User: A tryptophan, the only one in the sequence, sits in a short helix at the site on my target, a T9SS type A sorting domain-containing protein from Spirosoma.

Target: VLSAGQRRVTFNPRYAGLNGTPVSFSVVNELVPTTNPGPYTLDLYTDNPIIGLRAVQSGVSASFSYGWLAACNPGARLGTGSEVPLRVTVLGNPVAGETVSVEVRGAEGQALSLSVIDALGHQVSEQSVGRAGVVERQTLRLGQTPAGVLLLRVSTSTQSQTLKLFKAE

Starting minibinder: GSSSSSRFIVAFDIYIDGEDVPGPLFFFGGNLSIEEKRELFEEVLEEFSEEEREYLREEFEEYIEFLENQ

Structure prediction before any mutation:
């Protein structure tokens, strides 16, 4: 019998690309590692809407944070945990002027933070986006920062990327 | 490459309170780009029956479209 805050979730895995050895499947804090074949049934609490899934074969693992509760919502046909790596592209590096344009993919619907820090650790520029688009383009002002190396850090709640910017004179 | 034997796909049929949740969840051994996911998917798809392949291609393309349109 489930409480009002629980849902019964069954995972029936299908694997491809295996090398003939058993796969060990686990769910962090919910299912201890097992090589017994699926399906696996768990009673999950809705106040823990994201769970860690792990499959391991011969030391090679697939691990993923899966938003199981979001899959219950109308229009949420795929897991809402992002599998897309945060991908940051700097337009115009080395930077010839006082601005740099940055294109970010993989952050749709998430809060996005961009900052630029100089070699002394001082923040040169900061930009926040409340909800990033599929392709989010932002222009950062660097001002009269001296020529040299700057660090661009781009972050969401789950991922971070740091890139070097080269400021020309 | 030399690392092709170290990659695999997991796809799931998922039921919540006994009801089928449409579309399999895909995840891959390693952090792969969309292009790498596509390559791995095509490489290992031969391990499935012809009927399963058609279904999985449709689900995989919907998943990729979702990622590209976010």
């Amino acid at each position: 019998v489930l409480s009002a805050g629980q849902r019964r979730v069954t995972f029936n895995p299908r694997y491809a690309g295996l090398n003939g050895t058993p796969v060990s499947f686990s769910v962090v804090n919910e299912l201890v590692p097992t090589t017994n074949p699926g399906p696996y049934t768990l009673d999950l609490y809705t106040d823990n809407p994201i769970i860690g899934l792990r499959a391991v074969q011969s030391g090679v693992s697939a691990s993923f944070s899966y938003g199981w509760l979001a899959a219950c919502n109308p229009g949420a046909r795929l897991g809402t945990g992002s599998e897309v790596p945060l991908r940051v592209t700097v337009l115009g590096n080395p930077v010839a002027g006082e601005t740099v344009s940055v294109e970010v993919r993989g952050a749709e619907g998430q809060a996005l933070s961009l900052s630029v820090i100089d070699a002394l650790g001082h923040q040169v520029s900061e930009q926040s986006v409340g909800r990033a688009g599929v392709v989010e383009r932002q222009t950062l002002r660097l001002g009269q920062t001296p020529a040299g190396v700057l660090l661009l850090r781009v972050s969401t709640s789950t991922q971070s990327q740091t890139l070097k910017l080269f400021k020309a004179e | 490459g030399s690392s092709s034997s170290s990659r695999f796909i997991v796809a799931f049929d998922i039921y919540i309170d006994g009801e089928d949740v449409p579309g399999p969840l895909f995840f891959f051994g390693g952090n792969l780009s969309i292009e790498e996911k596509r390559e791995l998917f095509e490489e290992v798809l031969e391990e499935f029956s012809e009927e399963e392949r058609e279904y999985l291609r449709e689900e995989f393309e919907e998943y990729i479209e979702f990622l590209e349109n976010q």

How is the binder positioned?

Reply: Its first strand pairs with the target's backbone around Arg14 and Ala16, while its Phe8 and Phe27 cover hydrophobic residues including the target's Ala62. All structures and binding changes here are computed, not measured in a lab.

User: Is predicted binding diminished by mutating the binder's arginine 7 to isoleucine and proline 24 to histidine?

Reply: Yes, diminished. These loop residues originally just graze the target's Gly17 and Arg14, respectively. The mutant has no reliable pose, so contacts cannot explain the loss, and neither mutation can be singled out. The starting design stays.

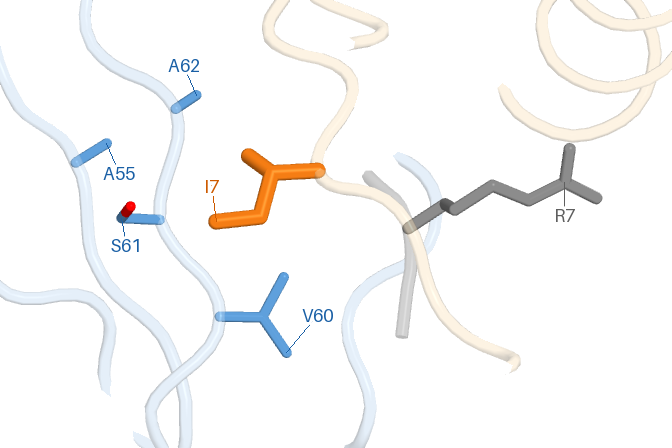
Arginine 7 to isoleucine, overlaid on the earlier pose near the target's Ala55, Val60, Ser61 and Ala62, with the old side chain gray, the new one orange and target residues blue. The close-ups each come from a single predicted structure, whose polar contacts are dashed; the text counts only contacts that most of the models share.

User: I only have budget for mutants that improve binding. Does isoleucine 9 to methionine qualify?

Reply: It qualifies; predicted binding goes up. Both residues make the same backbone hydrogen bond from the first strand to the target's Ala16, so the contacts leave the gain unexplained. This becomes the best design so far.

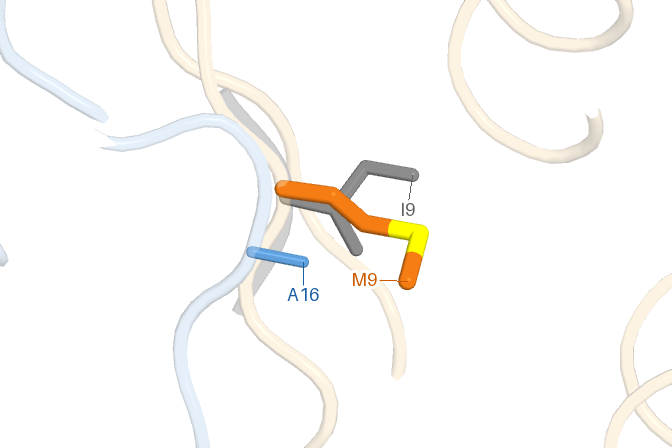
Isoleucine 9 to methionine, beside the target's Ala16.

User: Does binding survive phenylalanine 28 to leucine intact?

Reply: No, it is predicted to weaken sharply. In the second strand, Phe28 only brushes the target's Ser61 and Ala62. Leucine settles against Ala62, but the binder's Phe27 loses the target's Leu53 and Ser63, and its Phe12 loses Asn12. The larger ring may hold its neighbors in position, and it stays.

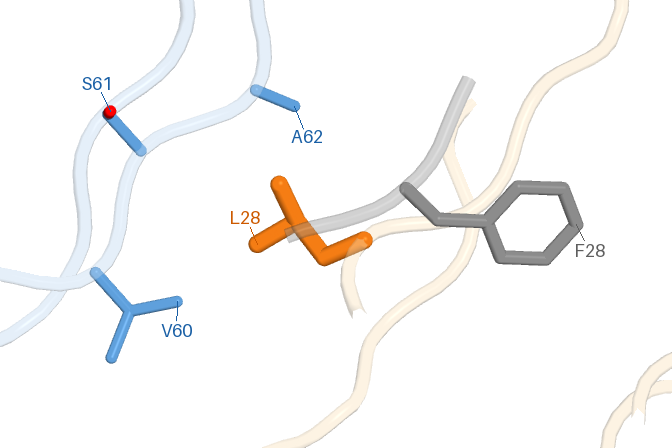
Phenylalanine 28 to leucine, with the target's Val60, Ser61 and Ala62.

User: Does the binder bind better with proline 22 to alanine?

Reply: No, about the same in the model. This loop proline has no stable partner in the best design so far, and alanine merely skims the target's Tyr66 and Ala71. The ring seems dispensable, but the mutation is not kept.

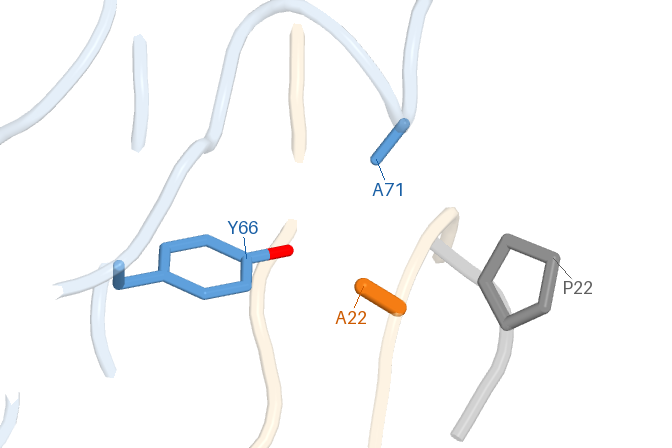
Proline 22 to alanine, superimposed near the target's Tyr66 and Ala71.

User: Is binding diminished by serine 6 to alanine?

Reply: No, it is predicted to be undiminished, though no better. Just before the first strand, serine lightly touches the target's Asn19, Gln57, Ser58 and Val60, whereas alanine rests on Val60. The hydroxyl apparently contributes little in this pose. Serine stays.

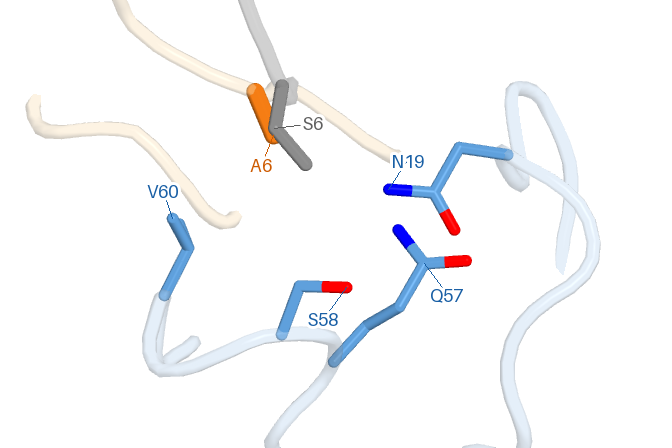
Serine 6 to alanine, among the target's Asn19, Gln57, Ser58 and Val60.

User: Does proline 22 to methionine earn a place in my budget?

Reply: It doesn't; computed binding goes down. Methionine reaches the target's Ala71, but the binder's Asp13 loses its salt bridge to the target's Arg14. Since alanine is tolerated here, the longer side chain may be nudging the binder out of place. Proline stays.

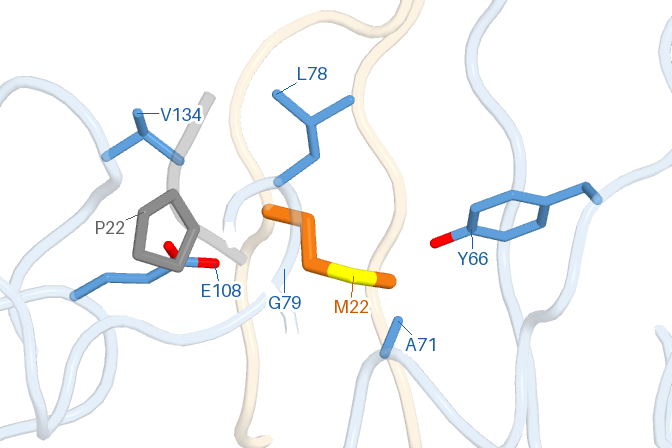
Proline 22 to methionine, superimposed near the target's Tyr66, Ala71 and Leu78.

User: Does binding survive aspartate 13 to arginine together with glycine 23 to glutamine?

Reply: Yes, and it is predicted to improve. Both sit in loops. Asp13 has a backbone hydrogen bond to the target's Asn12 and the salt bridge to Arg14; arginine gives up both and only grazes Thr10, Phe11 and Asn12. Position 23 has no steady partner either way.

The pose shifts: the binder's Ser6 now hydrogen-bonds to the target's Gln57, and its Leu40 and Glu43 replace Glu47 and Phe48 against the target's Ala16. That reseating may explain the gain, though neither mutation can claim it alone. Both are carried forward.

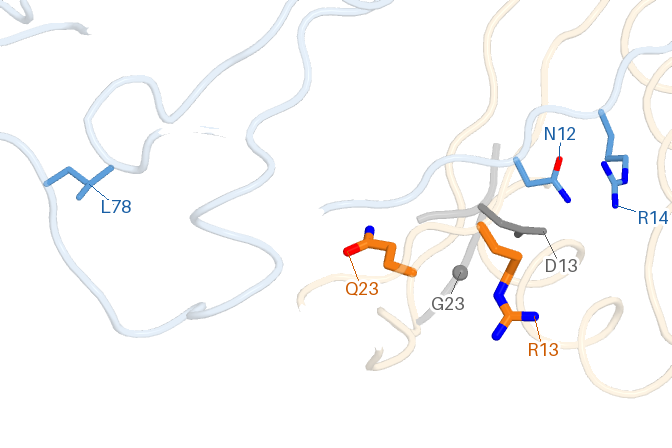
Aspartate 13 to arginine and glycine 23 to glutamine, with the target's Asn12, Arg14 and Leu78.

User: Is binding better with serine 6 to asparagine?

Reply: Yes, the prediction is better. Asparagine keeps serine's hydrogen bond to the target's Gln57 and its contact with Val60, and adds a bond to the Gln57 backbone. Its amide reaches farther and can both donate and accept, which plausibly suits this polar spot. The pose also shifts, bringing the binder's Val21 onto the target's Ala71. This is now the best design so far.

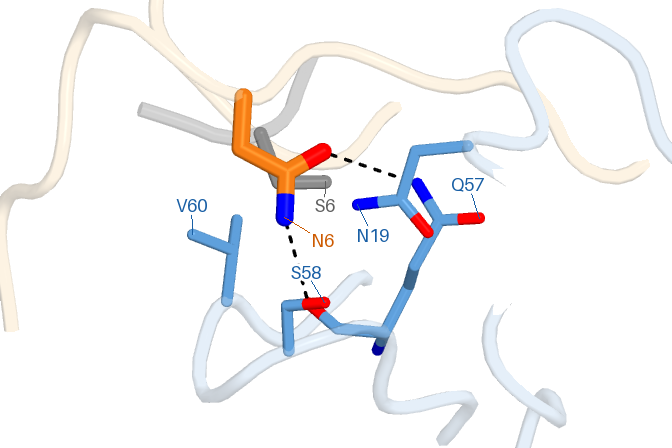
Serine 6 to asparagine, superimposed beside the target's Asn19, Gln57, Ser58 and Val60.

User: Does lysine 37 to arginine diminish binding?

Reply: No, predicted binding is about level. The swap preserves a positive charge in the first helix, and neither side chain holds on to the target. Lysine stays.

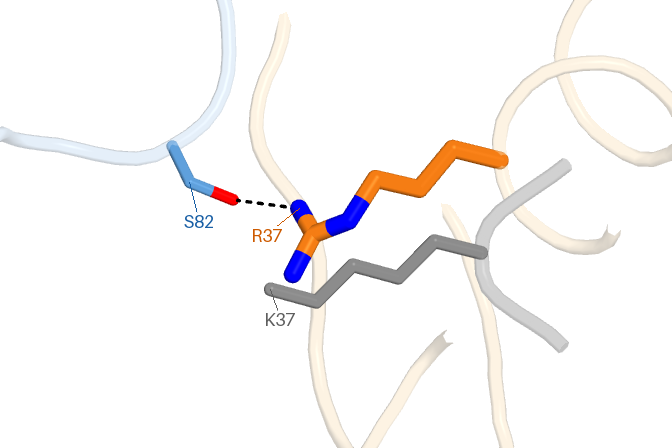
Lysine 37 to arginine, with the target's Ser82.

User: Would isoleucine 14 to valine plus glycine 29 to alanine qualify for my budget?

Reply: No; modelled binding falls. Loop residue 14 lies against the target's Tyr66 either way. In the second strand, alanine presses on the target's Ser61 and Ala62, which glycine only skims, and the pose moves. Crowding there or the smaller valine could be responsible. Neither is kept.

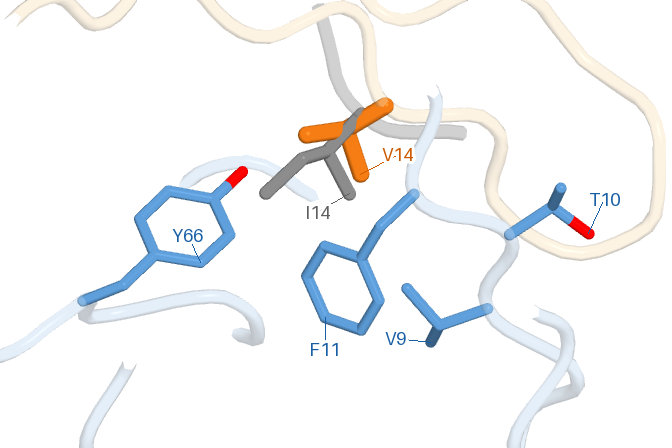
Isoleucine 14 to valine, superimposed near the target's Val9, Thr10, Phe11 and Tyr66.

User: Does binding come through serine 3 to threonine and phenylalanine 48 to tyrosine intact?

Reply: No, the model has it weakening greatly. Near the N-terminus, threonine meets the target's Val60, where serine has no lasting contact. Loop residue 48 lies against the target's Arg14 with either ring. The pose shifts and the binder's Glu43 loses a hydrogen bond to the target's Gly17 backbone. That may contribute, but the mutations cannot be separated, and both are dropped.

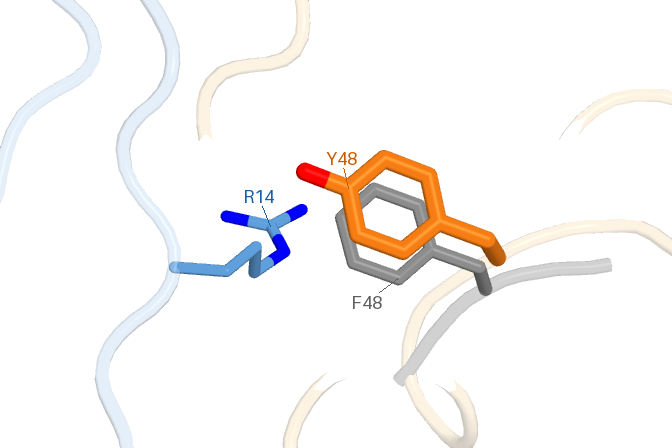
Phenylalanine 48 to tyrosine, superimposed beside the target's Arg14.

User: Does the binder do better with valine 21 to threonine?

Reply: No, it is expected to bind worse. This loop valine sits against the target's Ala71, a contact threonine loses as the pose shifts. The two are similar in shape, so replacing a methyl with a hydroxyl probably spoils a nonpolar contact. Valine stays.

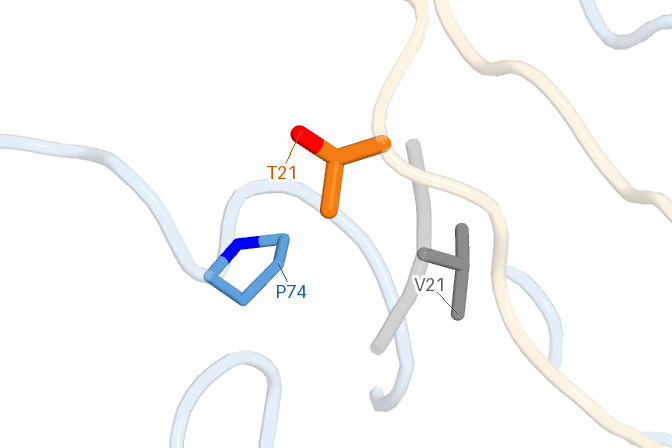
Valine 21 to threonine, superimposed near the target's Pro74.

User: Is binding diminished with glutamate 43 to leucine?

Reply: Yes, in the prediction. From the first helix, glutamate leans on the target's Ala16 and hydrogen-bonds to the Gly17 backbone. Leucine cannot make that bond and hardly reaches Ala16 in the shifted pose, which likely explains the loss. Glutamate stays.

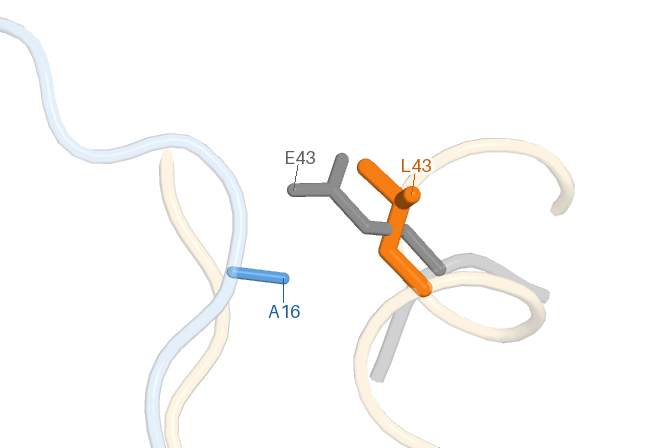
Glutamate 43 to leucine, superimposed beside the target's Ala16.

User: Are tyrosine 15 to leucine and phenylalanine 66 to tyrosine, together, worth my budget?

Reply: They aren't; predicted binding is flat. Loop residue 15 keeps its backbone hydrogen bond to the target's Thr10, an interaction that needs no particular side chain, and leucine adds some packing there. Position 66, in the binder's second helix, has no steady partner before or after. Neither is kept.

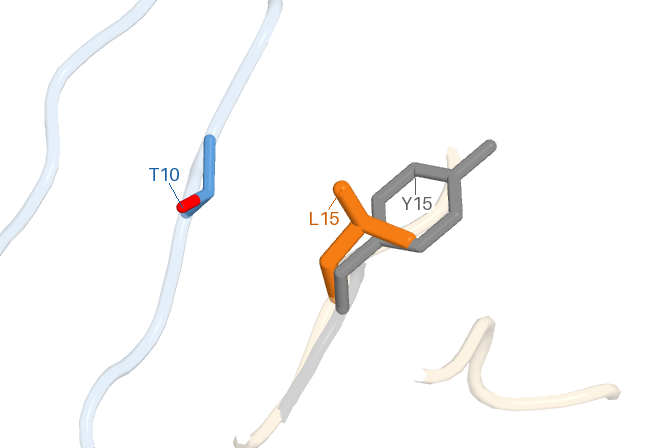
Tyrosine 15 to leucine, beside the target's Thr10.

User: Does binding survive glutamate 43 to tyrosine?

Reply: No, the predicted drop is large. Tyrosine still touches the target's Ala16 but, like leucine, lacks the bond to Gly17. The pose shifts, and the binder's Asn6 loses its hydrogen bonds to the target's Gln57. Glutamate seems to provide an anchor that bulk cannot replace, so it stays.

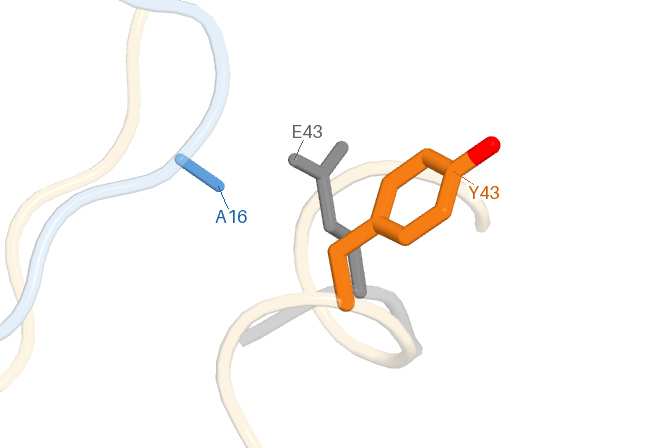
Glutamate 43 to tyrosine, superimposed beside the target's Ala16.

User: Is binding better with phenylalanine 8 to glutamine and isoleucine 16 to valine?

Reply: No, it is computed to be far worse. In the first strand, Phe8 covers the target's Gly17, Ala55, Val56, Gln57, Val60 and Ala62; glutamine retains only Val60. The pose moves, and the binder's Asn6 lets go of Gln57. In the loop, valine keeps isoleucine's contacts with the target's Arg7 and Cys72 and adds Val9. Losing the ring from a largely nonpolar patch is the likelier cause, though it is not tested alone. Both are dropped.

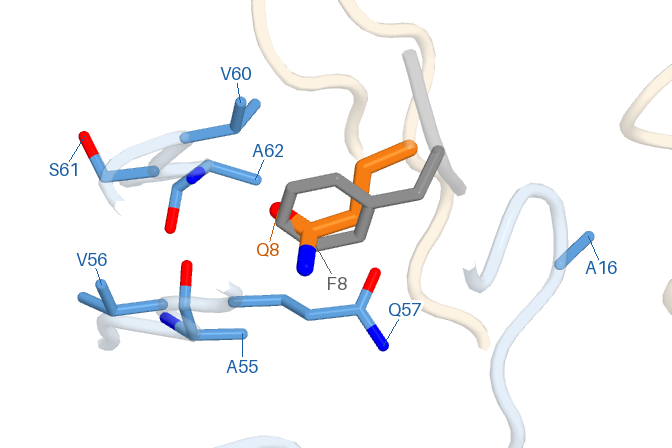
Phenylalanine 8 to glutamine, with the target's Ala55, Val56, Gln57, Val60 and Ala62.

User: Which design is best overall?

Reply: The one combining serine 6 to asparagine, isoleucine 9 to methionine, aspartate 13 to arginine and glycine 23 to glutamine. It is predicted to bind far better than the start, with a confidently modelled interface.

Final sequence: GSSSSNRFMVAFRIYIDGEDVPQPLFFFGGNLSIEEKRELFEEVLEEFSEEEREYLREEFEEYIEFLENQ

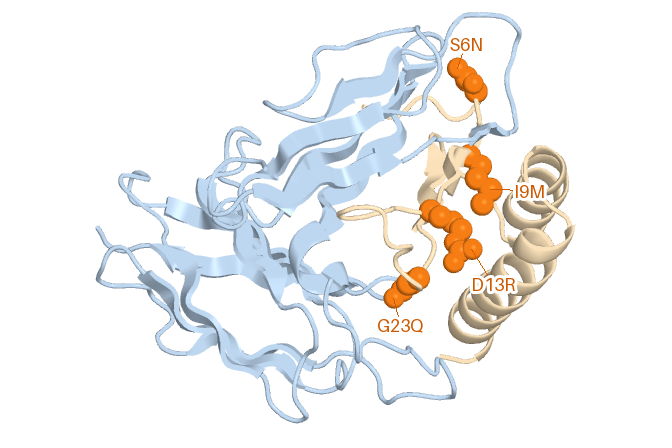
The whole final complex, with the target pale blue, the binder pale orange and side chains that differ from the start as orange spheres.

User: What does this target want from a binder?

Reply: The predictions favor backbone pairing from binder positions 9, 11, 15 and 17 to the target's Ala16, Arg14, Thr10 and Arg8, with the binder's Asp17 forming a salt bridge to the target's Arg7. Aromatic rings at 8, 12 and 27 cover the hydrophobic face, apparently helped by phenylalanine at 28. A nonpolar residue at 21 suits the target's Ala71, an amide at 6 suits its Gln57, and glutamate at 43 suits its Gly17 backbone. Methionine at 9 and the Arg13 and Gln23 pair are also favored, for less clear reasons.

The predictions argue against leucine at 28, methionine at 22, threonine at 21, and leucine or tyrosine at 43, and more tentatively against a polar residue at 8.